Q: This site on the alcohol dehydrogenase-like N-terminal domain-containing protein from Sparassis crispa mixes exposed aromatic rings with acidic and basic side chains. How can a nanobody cover the rings while accommodating the charges?

A: Each round probes that by comparing a variant with the current lead, initially the starting design. All structures and binding effects here are model predictions, untested by experiment.

Q: The target sequence is: MPAQQKALIVRYKQGPFVIRAVDIPTPGFGELLVKVESSALNPVDWKMQTRGIFITEYPAVLGLDAAGIVVGFGRRVSGFAIGDRVFTEGAFDNAHATFQQYILADADITAKVCTQHAMCPCLPLR

The starting nanobody is: QVQLQESGGGLVQAGGSLRLSCAASGNIFYYAVFGWYRQAPGKEREFVAAIRSIHGTIYADSVKGRFTISRDNAKNTVYLQMNSLKPEDTAVYYCASDDTDYWGQGTQVTVSS

Predicted structure:
Amino acid sequence: MPAQQKALIVRYKQGPFVIRAVDIPTPGFGELLVKVESSALNPVDWKMQTRGIFITEYPAVLGLDAAGIVVGFGRRVSGFAIGDRVFTEGAFDNAHATFQQYILADADITAKVCTQHAMCPCLPLR
Amino acid sequence: QVQLQESGGGLVQAGGSLRLSCAASGNIFYYAVFGWYRQAPGKEREFVAAIRSIHGTIYADSVKGRFTISRDNAKNTVYLQMNSLKPEDTAVYYCASDDTDYWGQGTQVTVSS
């Protein structure tokens, strides 16, 4: 794993999105490390950037939804394996925001995405 | 567009508690991010807390450990539980959403020493 990745960040209040290198976060208890394949663009992402709302620190990584592949996890994680395809909610902090290549995800709110015709159990979100 | 109505403010002694309510109306309550801001006289409006779902929350440093934001999806309501109140918490409190471009009248919280 490289020590750094690319992220889409806002450097200051109401500033433009720019691409910068940031550290890849380390998963803690109950967390997955997810390689993001896609992120949703929600109206809130534009409002947070353009109005400078709901952001408590700069530079900020934004984004509140992601789909991707599990590439690591911390302690006390069960029901997931490396290579699982998942969908998860992001959070307001830089490690869990979804406009970057690798994010932390709370396993309790992360769901497996079943492939093709395979009947696989998808864990319900709380 | 979501419409928001704050309530629950009042006068309280330092160390006391209040719970603010933000009643939301409209079709997109489940998709919106909600938050609280406050404004004391002569100061800029400042961030207090925000919530996106039942899990994702964030707080201003000045209120961490004392305030709790929550939402009740069945009632379309967001709450701010304020404990261990201090005189510096005195302000008008505003509910906000990513779906609204306006500030309402807010609800006054006054903490006496």

Numbering runs sequentially along each chain, and substitutions are always in the binder. Round one is G56E+D98I. G56, in CDR2, grazes target F92, while D98, in CDR3, rests against target V44 and K47. Does the variant show enhanced predicted affinity?

A: No, comparable, so the lead stays. The pose shifts: I98 meets target F54 and hydrogen-bonds through its backbone to target K47, but binder Y37 loses target F54. E56 touches target A91 and F92 while crowding the like-charged target E89. Gains and losses may cancel.

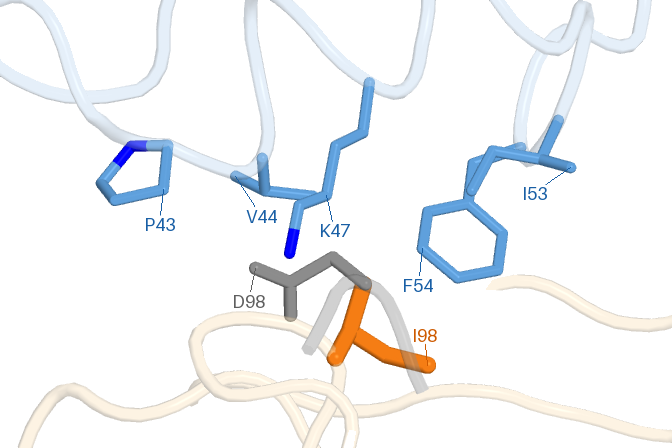
D98I near target V44, K47 and F54, with the old side chain gray, the new one orange and target residues blue. The close-ups each come from a single predicted structure, whose polar contacts are dashed; some don't hold up in repeat predictions, and the text doesn't count them.

Q: Next is I58W+D98M. I58, in CDR2, lies against target T56 and F92, and D98 against target V44 and K47. Is this predicted to be stronger, weaker or unchanged?

A: Much weaker, with no reliable pose. Tryptophan may be too bulky here, but its effect cannot be separated from methionine's.

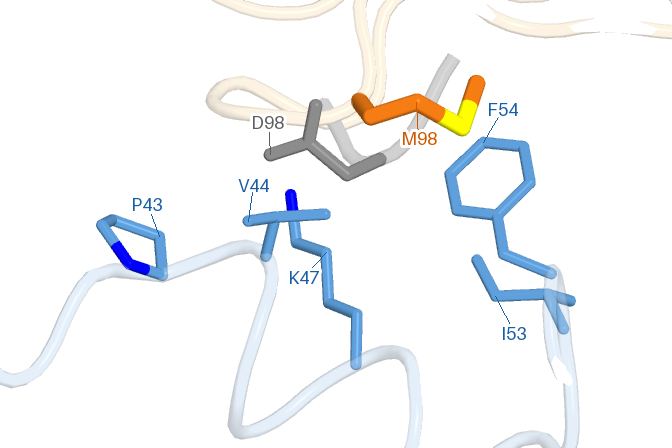
D98M with target V44, K47 and F54.

Q: In G35A+R52F, G35 of CDR1 skims target F54. R52 of CDR2 forms salt bridges with target D65 and E89, hydrogen-bonds to the target backbone at L64 and G90, and touches target F92. Is predicted binding enhanced?

A: No, diminished. F52 contacts target N42, L64, F92 and R126 but cannot pair with the acids. A35 meets target F54, while framework Y37 loses that residue and framework F47 loses target T56. Either substitution could be costly.

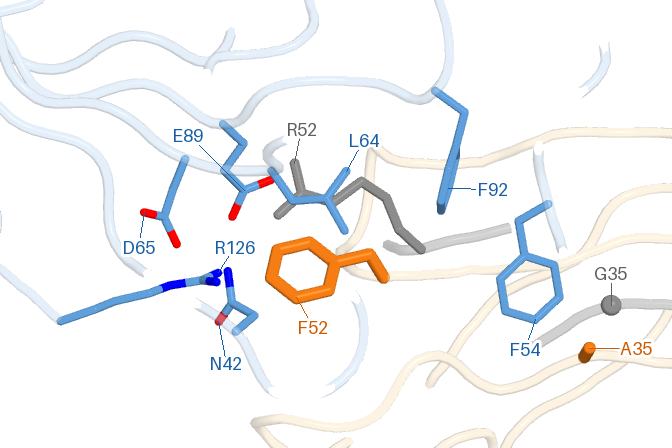
R52F and G35A with target F54, L64, D65, E89 and F92.

Q: I51L+H55M alters CDR2, where I51 brushes target F92 and H55 leans on target I109. Does modelled affinity rise?

A: No, it falls. Neither new residue keeps a steady contact, and binder R52 slips off target F92. The loop may fit less closely.

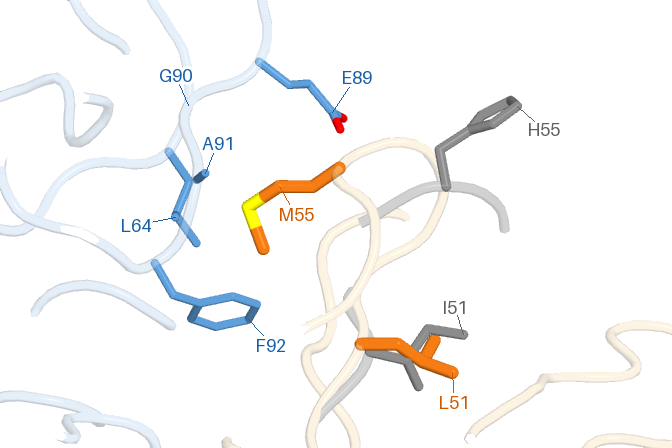
H55M and I51L near target E89, G90 and F92, with the old binder laid onto the new pose.

Q: V33T+R52K changes the CDR1 valine touching target V44, F54 and F92, and the arginine paired with target D65 and E89. Stronger, weaker or unchanged in the prediction?

A: Far weaker, and no dependable pose emerges. Threonine puts a hydroxyl into a greasy patch, and lysine keeps the charge without arginine's broad hydrogen-bonding group. Either might explain it.

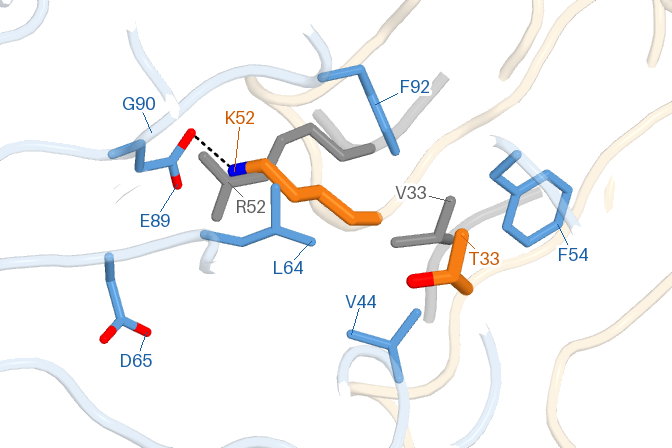
R52K and V33T with target V44, F54, D65, E89 and F92.

Q: For A50I+D101E, A50 in CDR2 sits against target F54, and D101 in CDR3 forms a salt bridge with target R51. Is binding expected to improve?

A: No, it drops sharply, and the placement is uncertain. Since glutamate preserves the charge, crowding by isoleucine is the more natural suspect, though unproven.

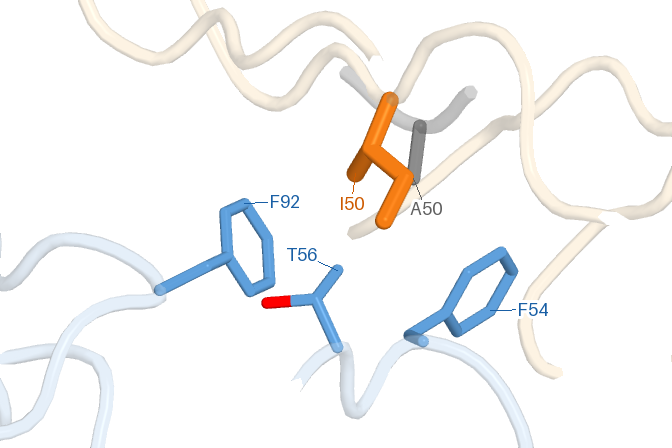
A50I with target F54, T56 and F92.

Q: V33F+G56A enlarges the valine among target V44, F54 and F92, and the glycine beside target F92. Is computed affinity enhanced?

A: No, diminished. F33 additionally reaches target M48 and L64, and A56 meets target A91. However, binder R52 loses target F92, and binder T100 loses its backbone hydrogen bond to target R51. The ring may displace its neighbours, so wider contact need not mean better fit.

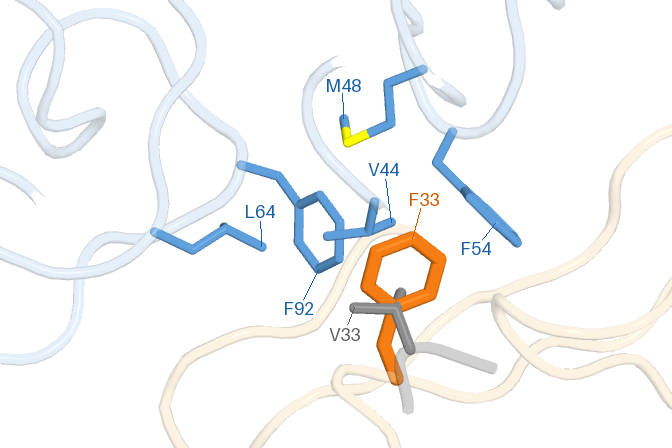
V33F with target V44, M48, F54, L64 and F92.

Q: I58T+D98R replaces the isoleucine on target T56 and F92 and the aspartate by target V44 and K47. Where does the prediction put it: stronger, weaker or unchanged?

A: Much weaker, without a trustworthy pose. Threonine offers less nonpolar surface, and arginine brings positive charge toward target K47. Both plausibly hurt.

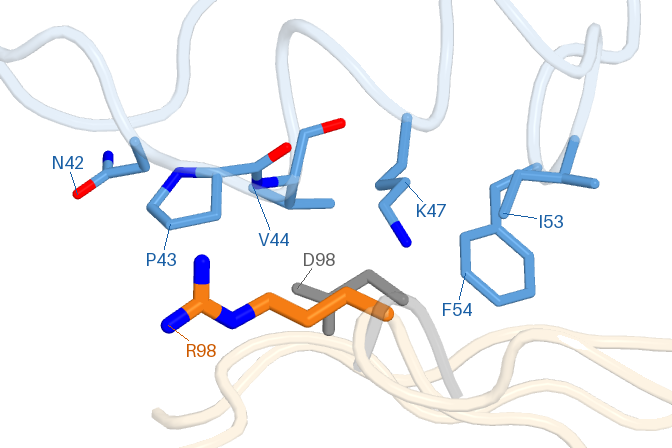
D98R near target V44, K47 and F54, with the variant laid onto the earlier design's pose.

Q: In R52P+I54L, R52 engages target D65 and E89, while its CDR2 neighbour I54 has no steady contact. Does predicted binding increase?

A: No, it decreases greatly, and the pose is unresolved. Proline cannot form salt bridges and constrains the backbone, making it the likelier cause.

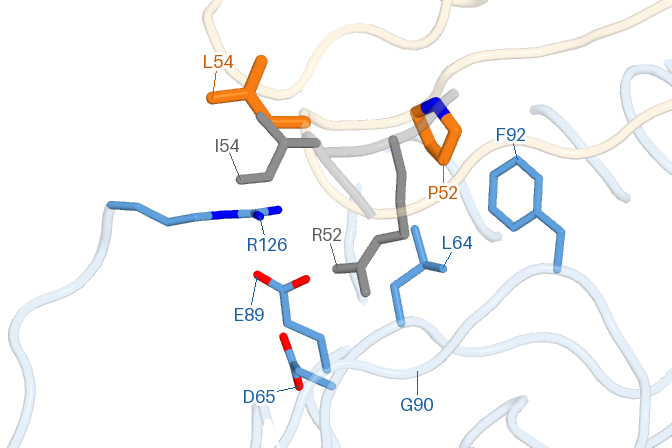
R52P and I54L with target L64, D65, E89 and F92.

Q: S53V+S97L removes a CDR2 hydroxyl bonded to target E89 and a CDR3 serine just grazing target R51 and F54. Is modelled affinity higher?

A: No, comparable, so the lead is unchanged. In a shifted pose, the backbones of binder V53 and I54 bond to target E89, perhaps standing in for the hydroxyl. L97 finds no steady partner, and binder Y37 and T100 lose their hydrogen bonds to the target.

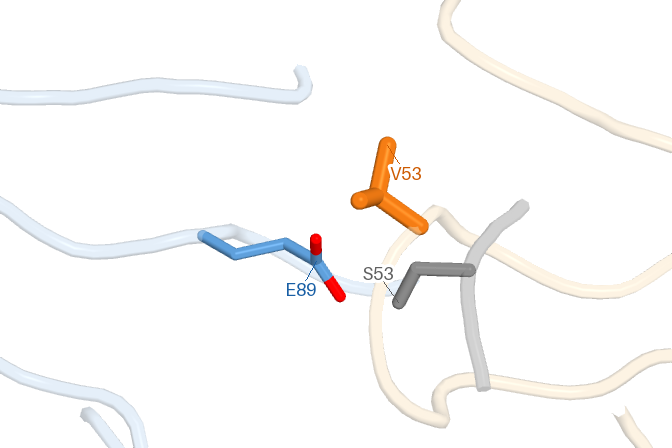
S53V with target E89.

Q: I58F+Y59S changes the isoleucine against target T56 and F92 and the adjacent tyrosine, which skims target T56. Is the forecast stronger, weaker or unchanged?

A: Unchanged, and neither is kept. F58 retains isoleucine's partners, S59 makes no steady contact, and binder A50 gains target F92. Position 58 apparently accepts a ring of this size.

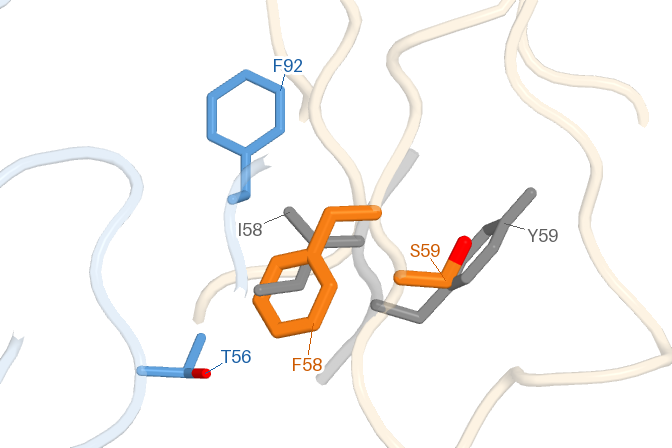
I58F and Y59S with target T56 and F92.

Q: With I54P+G56N, I54 has no regular partner and G56 only brushes target F92. Is predicted binding enhanced?

A: Yes, enhanced, and this becomes the current lead. N56 hydrogen-bonds to the backbone of target G90 and lies against target A91 and F92, although binder R52 loses target F92. P54 has no steady contact but might stiffen the loop. Either could contribute.

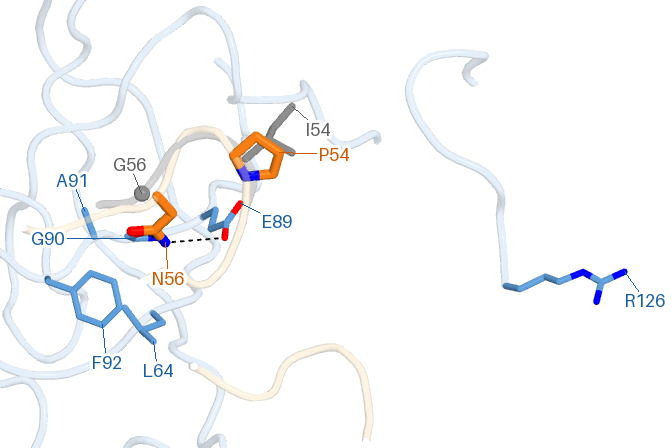
G56N and I54P with target E89, G90, A91 and F92.

Q: N56A+D101Y replaces that asparagine on target G90, A91 and F92, along with D101, which in this lead pairs with target K47. Does computed affinity improve?

A: Yes, and both substitutions carry forward. A56 only lightly touches target E89 through F92, so asparagine's hydrogen bond appears dispensable. Y101 lies against target R51, and aromatic rings often associate well with arginine. That could explain the gain, though it is not isolated.

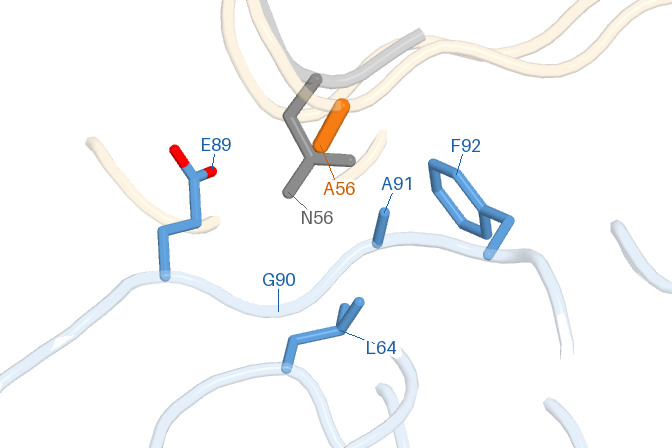
N56A with target E89, G90, A91 and F92.

Q: Y30S+F34Y alters CDR1, where Y30 has no steady contact and F34 skims target F54. Predicted stronger, weaker or unchanged?

A: Stronger, making this the current lead. S30 still has no partner and Y34 still only skims target F54, so the contacts do not explain the gain.

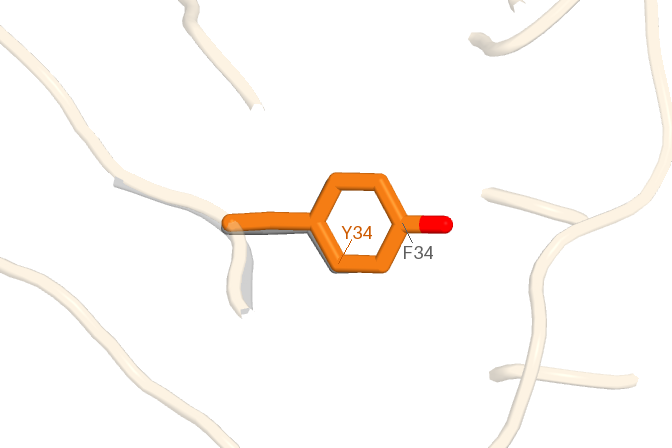
F34Y, with no target residue close enough to be drawn.

Q: G35D+R52K changes the glycine near target F54 and the arginine that holds target L64, D65 and E89. Is binding expected to be enhanced?

A: No, greatly diminished, with no credible pose. Aspartate places charge beside a nonpolar ring. Lysine at 52 again accompanies a steep predicted loss, though again alongside another substitution.

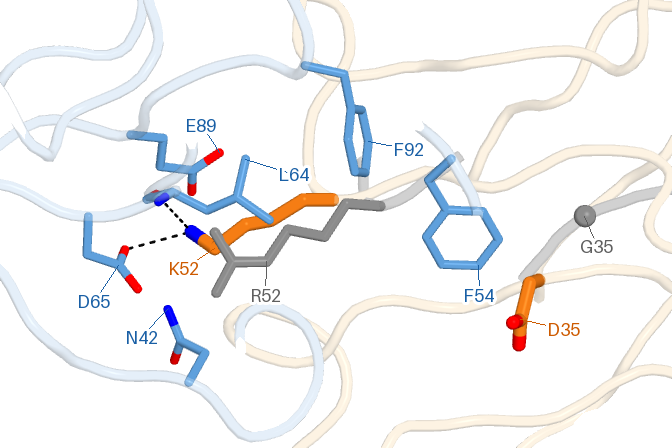
R52K and G35D with target F54, L64, D65 and E89.

Q: In G35A+D98N, G35 borders target F54. D98 now touches target V44, forms a salt bridge with target K47, and bonds through its backbone to target R51. Does predicted affinity rise?

A: No, it falls steeply. Neutral N98 only grazes target K47. A35 meets target F54, and as in the earlier G35A variant, binder Y37 loses target F54 and binder F47 loses target T56. New contacts, including binder H55 with target D106, evidently do not compensate. Both the added methyl and the lost charge may matter.

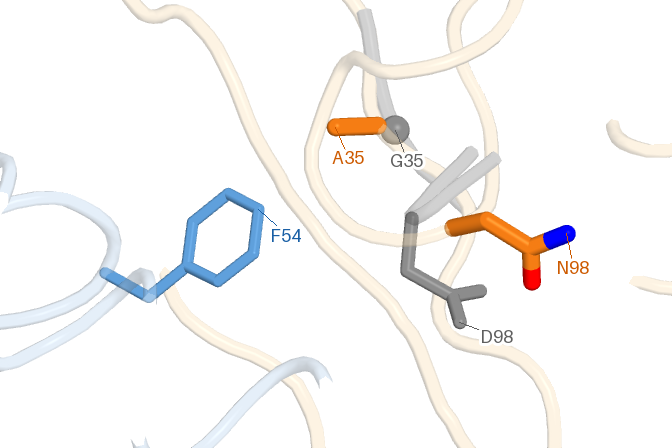
D98N and G35A with target F54, the old binder laid onto the new pose.

Q: R52N+T100E replaces the arginine paired with target D65 and E89 and the CDR3 threonine whose backbone bonds to target R51. Stronger, weaker or unchanged by prediction?

A: Far weaker. N52 touches target L64 and F92 but leaves the acids without their salt bridges, the probable cause. E100 rests against target R51 without forming one.

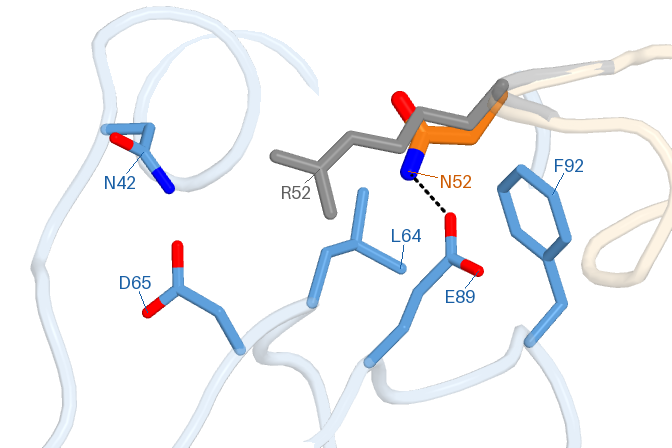
R52N with target L64, D65, E89 and F92.

Q: Which design is best overall?

A: The lead from round fourteen, which carries Y30S+F34Y+I54P+G56A+D101Y relative to the start. It is predicted to bind far better than the starting design, with a confidently modelled interface.

Its sequence is: QVQLQESGGGLVQAGGSLRLSCAASGNIFSYAVYGWYRQAPGKEREFVAAIRSPHATIYADSVKGRFTISRDNAKNTVYLQMNSLKPEDTAVYYCASDDTYYWGQGTQVTVSS

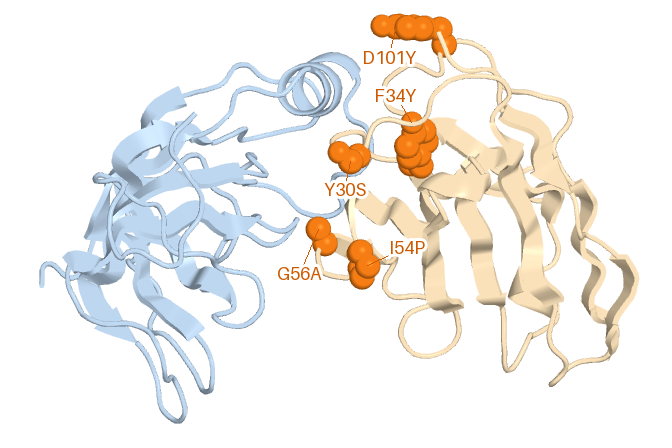
The whole final complex, with the target pale blue, the binder pale orange and side chains that differ from the start as orange spheres.

Q: What does this target want from a binder?

A: The predictions favor arginine at binder position 52, facing target D65 and E89, with S53 bonding to target E89 and H55 against target I109. Every variant replacing that arginine fares worse, although each carries another substitution.

Around target F54 and F92, they favor a close, largely nonpolar fit: valine at binder 33, glycine at 35, alanine at 50, isoleucine or phenylalanine at 58, and framework Y37 and F47. At target K47 and R51, they favor binder D98 and D99 for charge pairing, T100 for its backbone bond, and tyrosine at 101. Binder P54, A56, S30 and Y34 belong to improved variants, but their separate contributions are unknown.

The predictions argue against extra bulk at binder 33, 35 or 50, polar replacements in the nonpolar patch, positive charge at 98, and leaving the target's acidic pair without its arginine.